The starting design is a helical minibinder of 91 residues, directed at a PIN domain nuclease from Sulfolobaceae.

Target sequence: MSHSSGFLFDASALYSLMDYVDRVDFKKSYVLTLTFYEVGNAIWKSHYLHKKIKDPVALANLFRRLMRKFNVVDNPPLDGVMKVAVERGLTYYDASYAYVAGSFGLTLISRDRDLIEKAGATSLEDFVKTHLT

Starting design: GFEKVKEVTKRAVAMMKSKGEEFAELANEIKKIIDGVPPENLSDLIEFKIYILTQIFKFQEKKEAGESDEKLNKVLEELQKIVKELQKAIN

This is the structural model for those sequences.
Amino acid sequence: MSHSSGFLFDASALYSLMDYVDRVDFKKSYVLTLTFYEVGNAIWKSHYLHKKIKDPVALANLFRRLMRKFNVVDNPPLDGVMKVAVERGLTYYDASYAYVAGSFGLTLISRDRDLIEKAGATSLEDFVKTHLT
Amino acid sequence: GFEKVKEVTKRAVAMMKSKGEEFAELANEIKKIIDGVPPENLSDLIEFKIYILTQIFKFQEKKEAGESDEKLNKVLEELQKIVKELQKAIN
């Protein structure tokens, strides 16, 4: 049985997690410093490329309020992350999540197919079903 | 859909106005925003969802600071019902 001490969320998972904020145990919830840049970029794309939102600053404010509730893991060691990237065939950014999840004993939550298939991530849908309902 | 979002929002607005002046101002703003959302306008529904979620976080921050009471909890419950219907309407 896994002995997870908590959950590590990537940016893809955070977008949907907003709908369940009243049920999230933030004391056991983690993000990376990298996650802030990924969320910022996703908001930018939603406004400029996909034209799904009109006010990206308002959405950024919302994510800032959400994300300050999380535990933030600072930059992992460059060589440790690179080793994971090489061994698992991941981008450096995806390997950062895999490395931290392994090092901290966290369950990685993502909607990214590569993280689910190559890094052992649990899908956001399964997380919601198992832990939030 | 959109009609259910409007129905749930109107109920929340009425309840919030019944809880006193501190919630009546927010209720009026919520009503103003949803009344301005055209049918089938997904972008405006998303903006409304962002606004409602922001208010939920602000109230949760007050609750964490020790400003919790029965009125606040009931308002949070109603705001979450709006989010739930918005999620269904948006996907």

All structures and binding outcomes here are computational estimates, and none has been measured.

The binder lays its third helix across the target. In the middle, its Ile50, Leu53 and Phe57 cover a hydrophobic patch formed by target Met18, Val21, Ala58, Leu59, Leu62 and Leu66. Salt bridges surround the patch, joining binder Asp44, Lys49, Glu61 and Glu64 to target Lys54, Asp19, Arg65 and Lys69, respectively. From the binder's fourth helix, Gln80 and Gln87 reach target Asp19, Tyr20 and Asp22.

## Round 1: K58L

K58L replaces a helix 3 lysine that rests against the similarly charged target Arg65. Compared with the starting design, it produces equivalent predicted binding and is not kept. The leucine still lies against Arg65, and binder Val83 now meets target Asp19. The neighbouring positive charges apparently cost little.

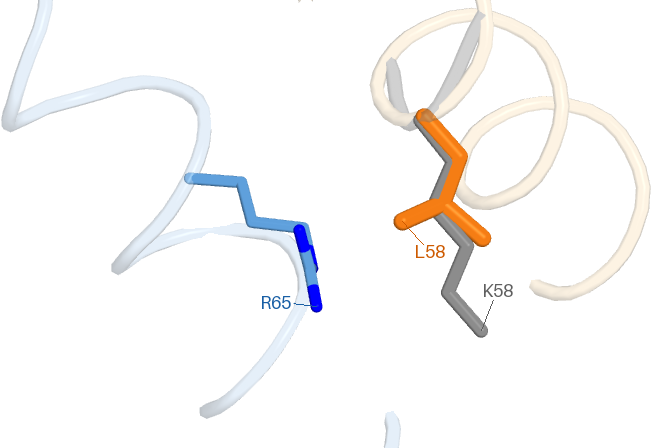
K58L beside target Arg65, with the old side chain in gray, the new one in orange and the target in blue. The close-ups each come from a single predicted structure, whose polar contacts are dashed; the text follows the consensus of the predictions, so the two can differ.

## Round 2: I46R

I46R changes a helix 3 isoleucine that only grazes target Lys52 and Ile53. The variant behaves in the model much like the working design and is set aside. The arginine just brushes Lys52, suggesting a peripheral position.

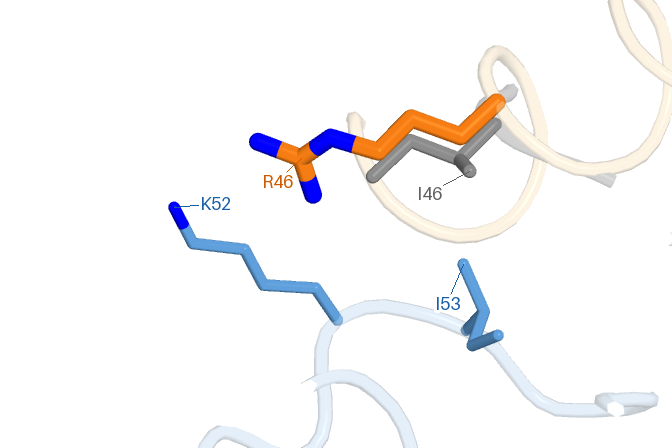
I46R with target Lys52 and Ile53.

## Round 3: F57Q and Q87E

F57Q replaces the ring lying among target Val21, Leu62, Arg65, Leu66 and Lys69, while Q87E replaces a glutamine hydrogen-bonded to target Asp19 and Tyr20. Introducing both is predicted to lower binding sharply, and they are dropped.

The variant cannot be placed reliably on the target, so its contacts are unknown. A polar amide on the hydrophobic patch and a carboxylate near Asp19 could each be responsible.

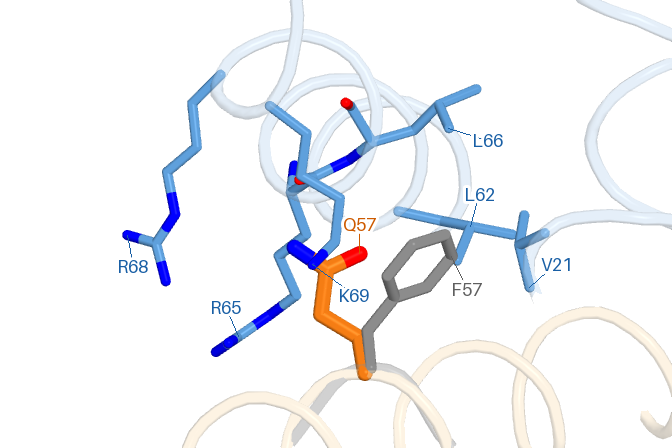
F57Q laid onto the earlier design's pose, with target Val21, Leu62, Arg65, Leu66, Arg68 and Lys69.

## Round 4: L53Y

L53Y enlarges the helix 3 residue seated on target Met18 and Leu62. Predicted affinity matches that of the working design, which keeps its leucine.

The tyrosine holds both contacts and hydrogen-bonds to target Asp19 and the Met18 backbone. Binder Phe57 also reaches Met18, while binder Gln80 leaves target Asp22. The new bonds may only repay the cost of taking water away from polar groups.

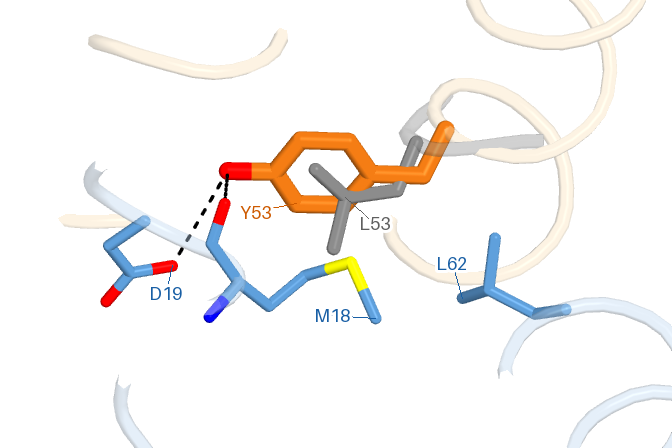
L53Y with target Met18, Asp19 and Leu62.

## Round 5: Q80M

Q80M replaces the helix 4 glutamine that leans on target Asp22. Compared with the working design, it produces tighter predicted binding and is carried forward. The methionine touches both Asp22 and target Val21, so its flexible, nonpolar chain probably extends the binder's cover of the hydrophobic patch.

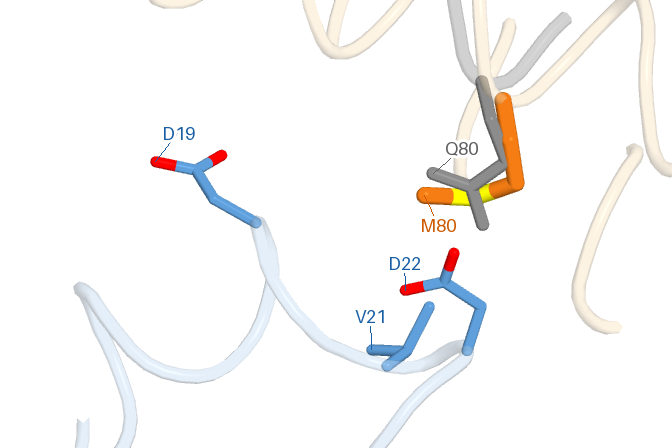
Q80M with target Asp19, Val21 and Asp22.

## Round 6: I50L

I50L moves the branch point of a side chain nestled against target Ala58, Leu59 and Leu62. The variant is modelled as a weaker binder and is discarded. Leucine retains Leu59 and Leu62 but misses Ala58. Since the two isomers are similarly hydrophobic, shape is the likely cause.

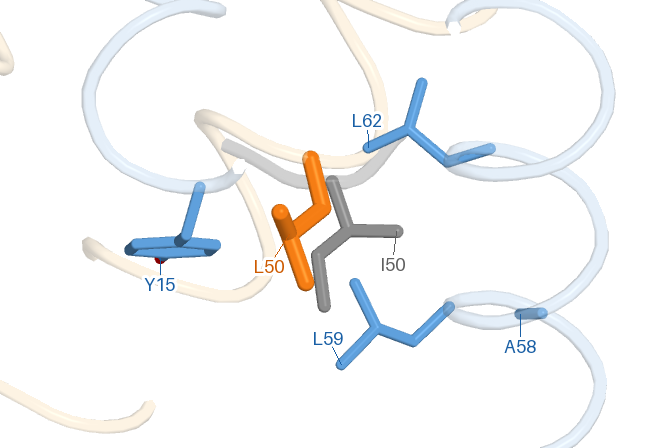
I50L with target Tyr15, Ala58, Leu59 and Leu62.

## Round 7: K49Y and V83K

K49Y replaces the lysine salt-bridged to target Asp19, and V83K changes a helix 4 valine that skims the same aspartate. Introducing the pair is expected to lower binding, and neither is kept.

The tyrosine hydrogen-bonds to Asp19, while the new lysine only grazes target Met18, Asp19 and Asp22. Binder Leu53, Met80 and Gln87 lose their respective contacts with target Met18, Val21 and Tyr20. Giving up the salt bridge may contribute, but the two mutations are not tested separately.

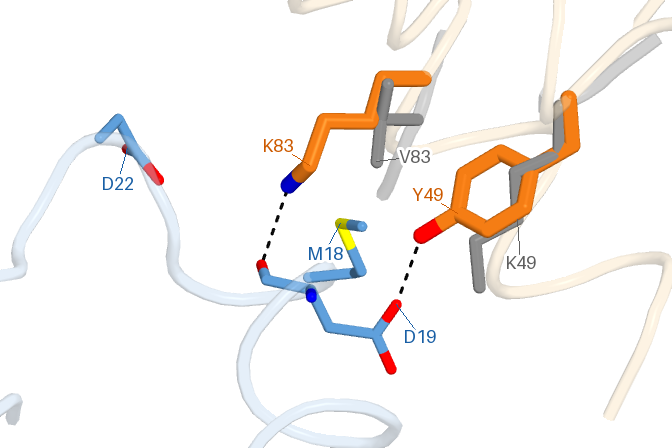
K49Y and V83K with target Met18, Asp19 and Asp22.

## Round 8: Q87K

Q87K changes the helix 4 glutamine that now lies against target Asp19 and hydrogen-bonds to target Tyr20. Predicted affinity increases, and the mutation joins Q80M in the working design.

The lysine stays against Asp19 and gives up the hydrogen bond. No salt bridge appears, so the contacts alone do not explain the gain, though a positive charge plausibly suits this acidic spot.

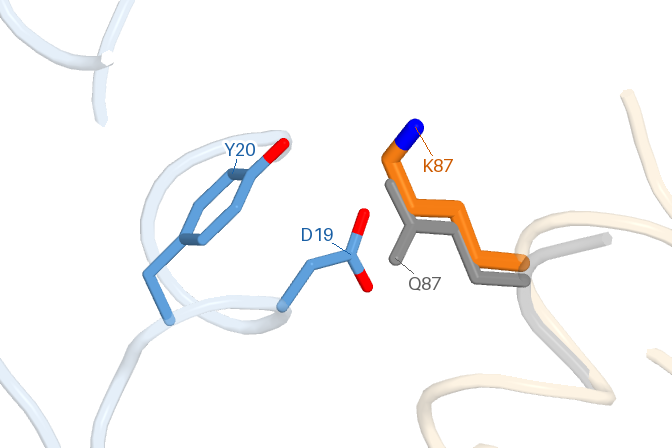
Q87K with target Asp19 and Tyr20.

## Round 9: E47Q and L76I

E47Q neutralizes a helix 3 glutamate that rests on target Lys54 and hydrogen-bonds to its backbone. L76I alters a helix 4 residue with no lasting target contact. Together they produce computed binding equivalent to the working design's and are not adopted. The glutamine makes the same contacts, which seem not to need a charge, and the isoleucine gains none.

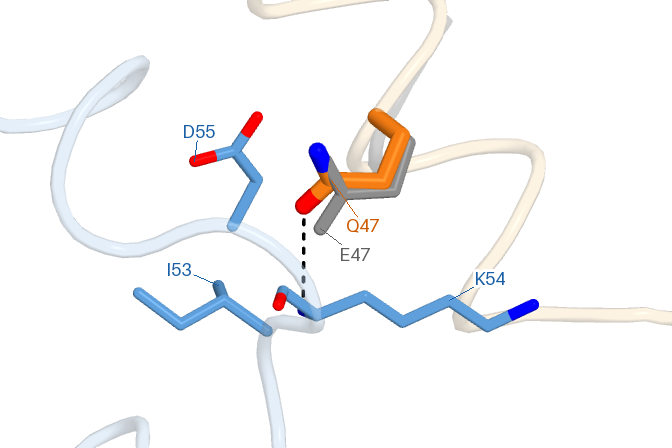
E47Q with target Ile53, Lys54 and Asp55.

## Round 10: K49E

K49E reverses the charge of the lysine paired with target Asp19. The variant behaves in the model as a severely compromised binder, so the lysine stays.

The glutamate hydrogen-bonds to target Tyr15 but sits close to Asp19, and binder Met80 loses touch with target Asp22. Turning attraction into repulsion probably outweighs the new bond, in line with the milder loss in round 7, where this position is neutral.

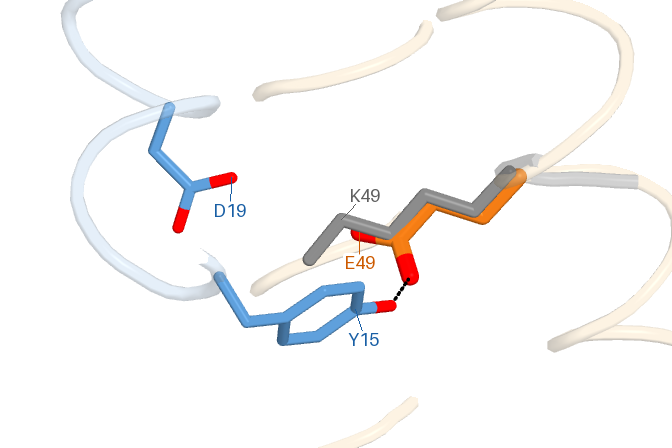
K49E with target Tyr15 and Asp19.

## Round 11: M80Q

M80Q restores the original glutamine in place of the methionine touching target Val21 and Asp22. Introducing it is predicted to lower binding greatly, and the methionine is retained. The glutamine reaches only Asp22, although binder Lys87 gains a hydrogen bond to target Tyr20. As in round 5, a nonpolar side chain appears to suit this position.

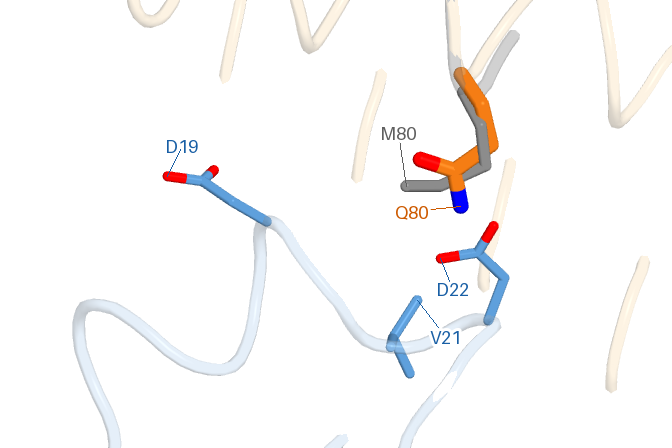
M80Q with target Asp19, Val21 and Asp22.

## Round 12: K31E

K31E reverses a charge on helix 2, at a position with no persistent target contact. Predicted affinity is level with that of the working design, which stays as it is. The glutamate finds no partner either and is probably too distant to matter.

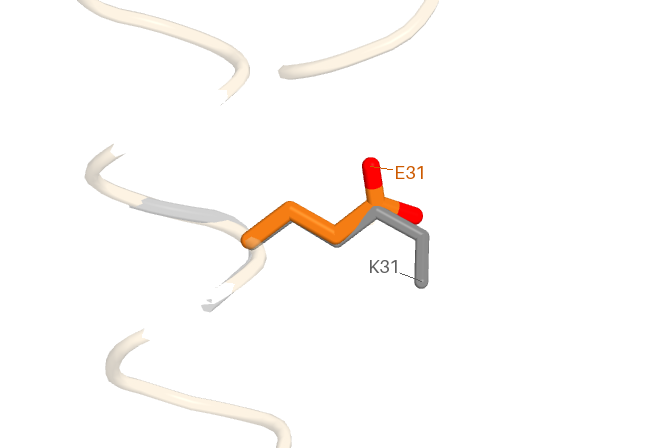
K31E, with no target residue near enough to draw.

## Round 13: I50L

I50L is tried again, now with binder Lys87 present, replacing the isoleucine on target Ala58, Leu59 and Leu62. Compared with the working design, it produces much looser predicted binding and is dropped. The leucine picks up target Tyr15 but again misses Ala58, supporting the inference that isoleucine's branching near the backbone fits this surface better.

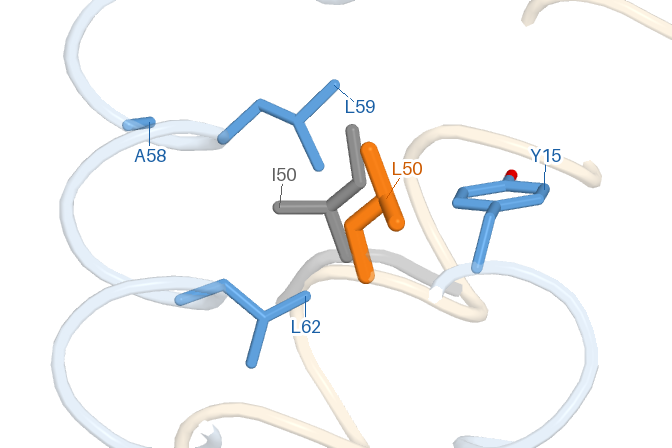
I50L among target Tyr15, Ala58, Leu59 and Leu62.

## Round 14: L53A and E64D

L53A shortens the leucine on target Met18 and Leu62, and E64D shortens the glutamate paired with target Lys69. The variant is modelled as a far weaker binder and is discarded.

The aspartate keeps the salt bridge, but the alanine reaches only Leu62. Binder Ile50 loses Leu62 and binder Gln60 loses a hydrogen bond to Lys69, while binder Lys87 gains one to target Tyr20. Thinner hydrophobic packing is a likely cause, given that bulky tyrosine is tolerated at position 53, but E64D may share the blame.

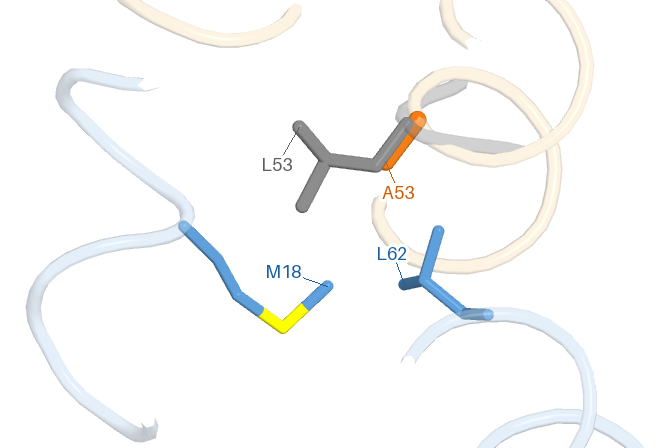
L53A with target Met18 and Leu62.

## Round 15: N41S and F57I

N41S alters a loop residue with no stable target contact, and F57I replaces the ring among target Val21, Leu62, Arg65, Leu66 and Lys69. Introducing them is predicted to raise binding, and both are carried forward.

The isoleucine keeps Val21, Arg65 and Leu66, and the serine has no regular partner. Binder Gln60 now lies against Lys69 and hydrogen-bonds to the Val21 backbone, while binder Ser43 meets target Lys54. A smaller side chain that is still hydrophobic may let helix 3 settle better, though neither mutation can be credited alone.

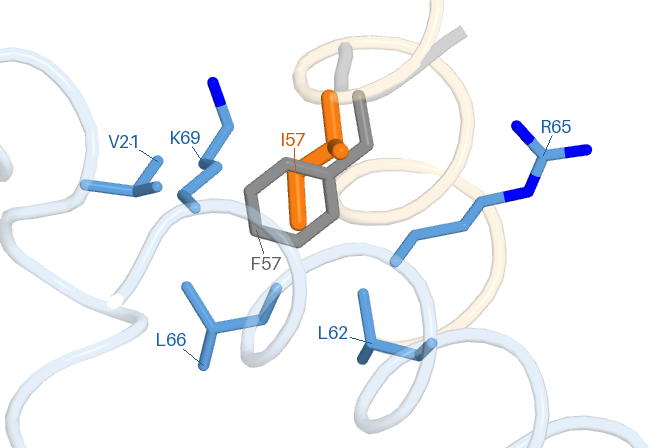
F57I with target Val21, Leu62, Arg65, Leu66 and Lys69.

## Round 16: E40N and E47Q

E40N changes a loop glutamate with no lasting target contact. E47Q replaces one that rests on target Lys54 and hydrogen-bonds to the backbone there and at target Asp55, close to that aspartate's charge. Computed affinity matches the working design's, and the pair is set aside.

The glutamine keeps both bonds and lies against both residues, while the asparagine gains nothing. Any repulsion from Asp55 seems minor.

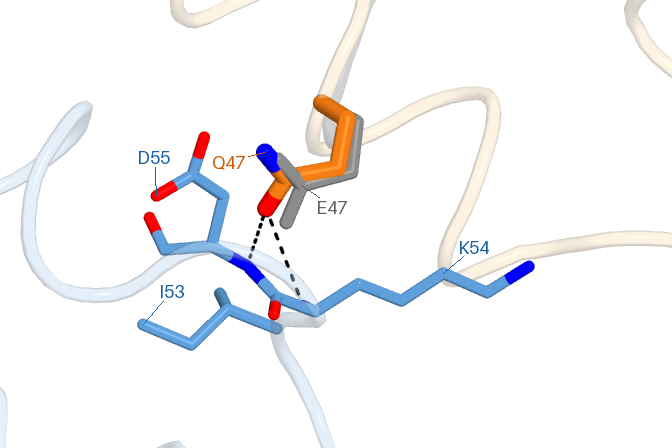
E47Q beside target Ile53, Lys54 and Asp55.

## Round 17: L42E

L42E puts a charge near the start of helix 3, where the leucine has no steady partner on the target. It produces predicted binding equivalent to the working design's and is not kept. The glutamate also stays out of the interface, which probably explains the result.

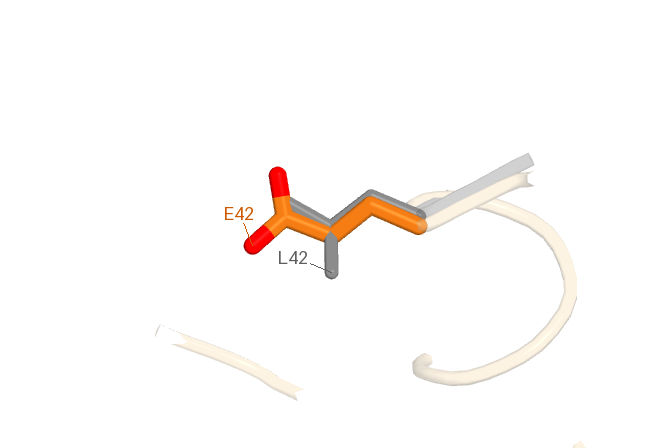
L42E, with no target residue close enough to show.

## The final design

The best design is the one from round 15. It carries N41S, F57I, Q80M and Q87K, has a confidently modelled interface, and is predicted to bind far better than the start.

Final sequence: GFEKVKEVTKRAVAMMKSKGEEFAELANEIKKIIDGVPPESLSDLIEFKIYILTQIIKFQEKKEAGESDEKLNKVLEELMKIVKELKKAIN

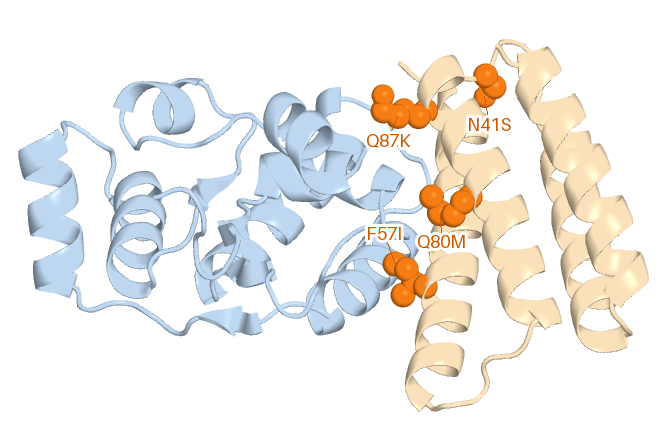
The whole final complex, with the target in pale blue, the binder in pale orange and the side chains that differ from the start as orange spheres.

## What the target wants

The predictions favor a hydrophobic stripe along binder helix 3: isoleucine at 50, leucine or a similarly substantial residue at 53, and a nonpolar residue at 57, where isoleucine does best in company with binder Ser41. Methionine is preferred to glutamine at 80, although in the final model it retains only its contact with target Asp22.

Around that stripe, they favor lysines at binder positions 49 and 87, facing target Asp19. Binder Asp44, Glu61 and Glu64 still pair with target Lys54, Arg65 and Lys69, though removing their charges is untested. Binder positions 47 and 60 hydrogen-bond to the target backbone, with glutamate or glutamine serving at 47.

The predictions argue against leucine at 50 and negative charge near target Asp19. With less certainty, because these mutations come paired with others, they also disfavor alanine at 53 and glutamine at 57.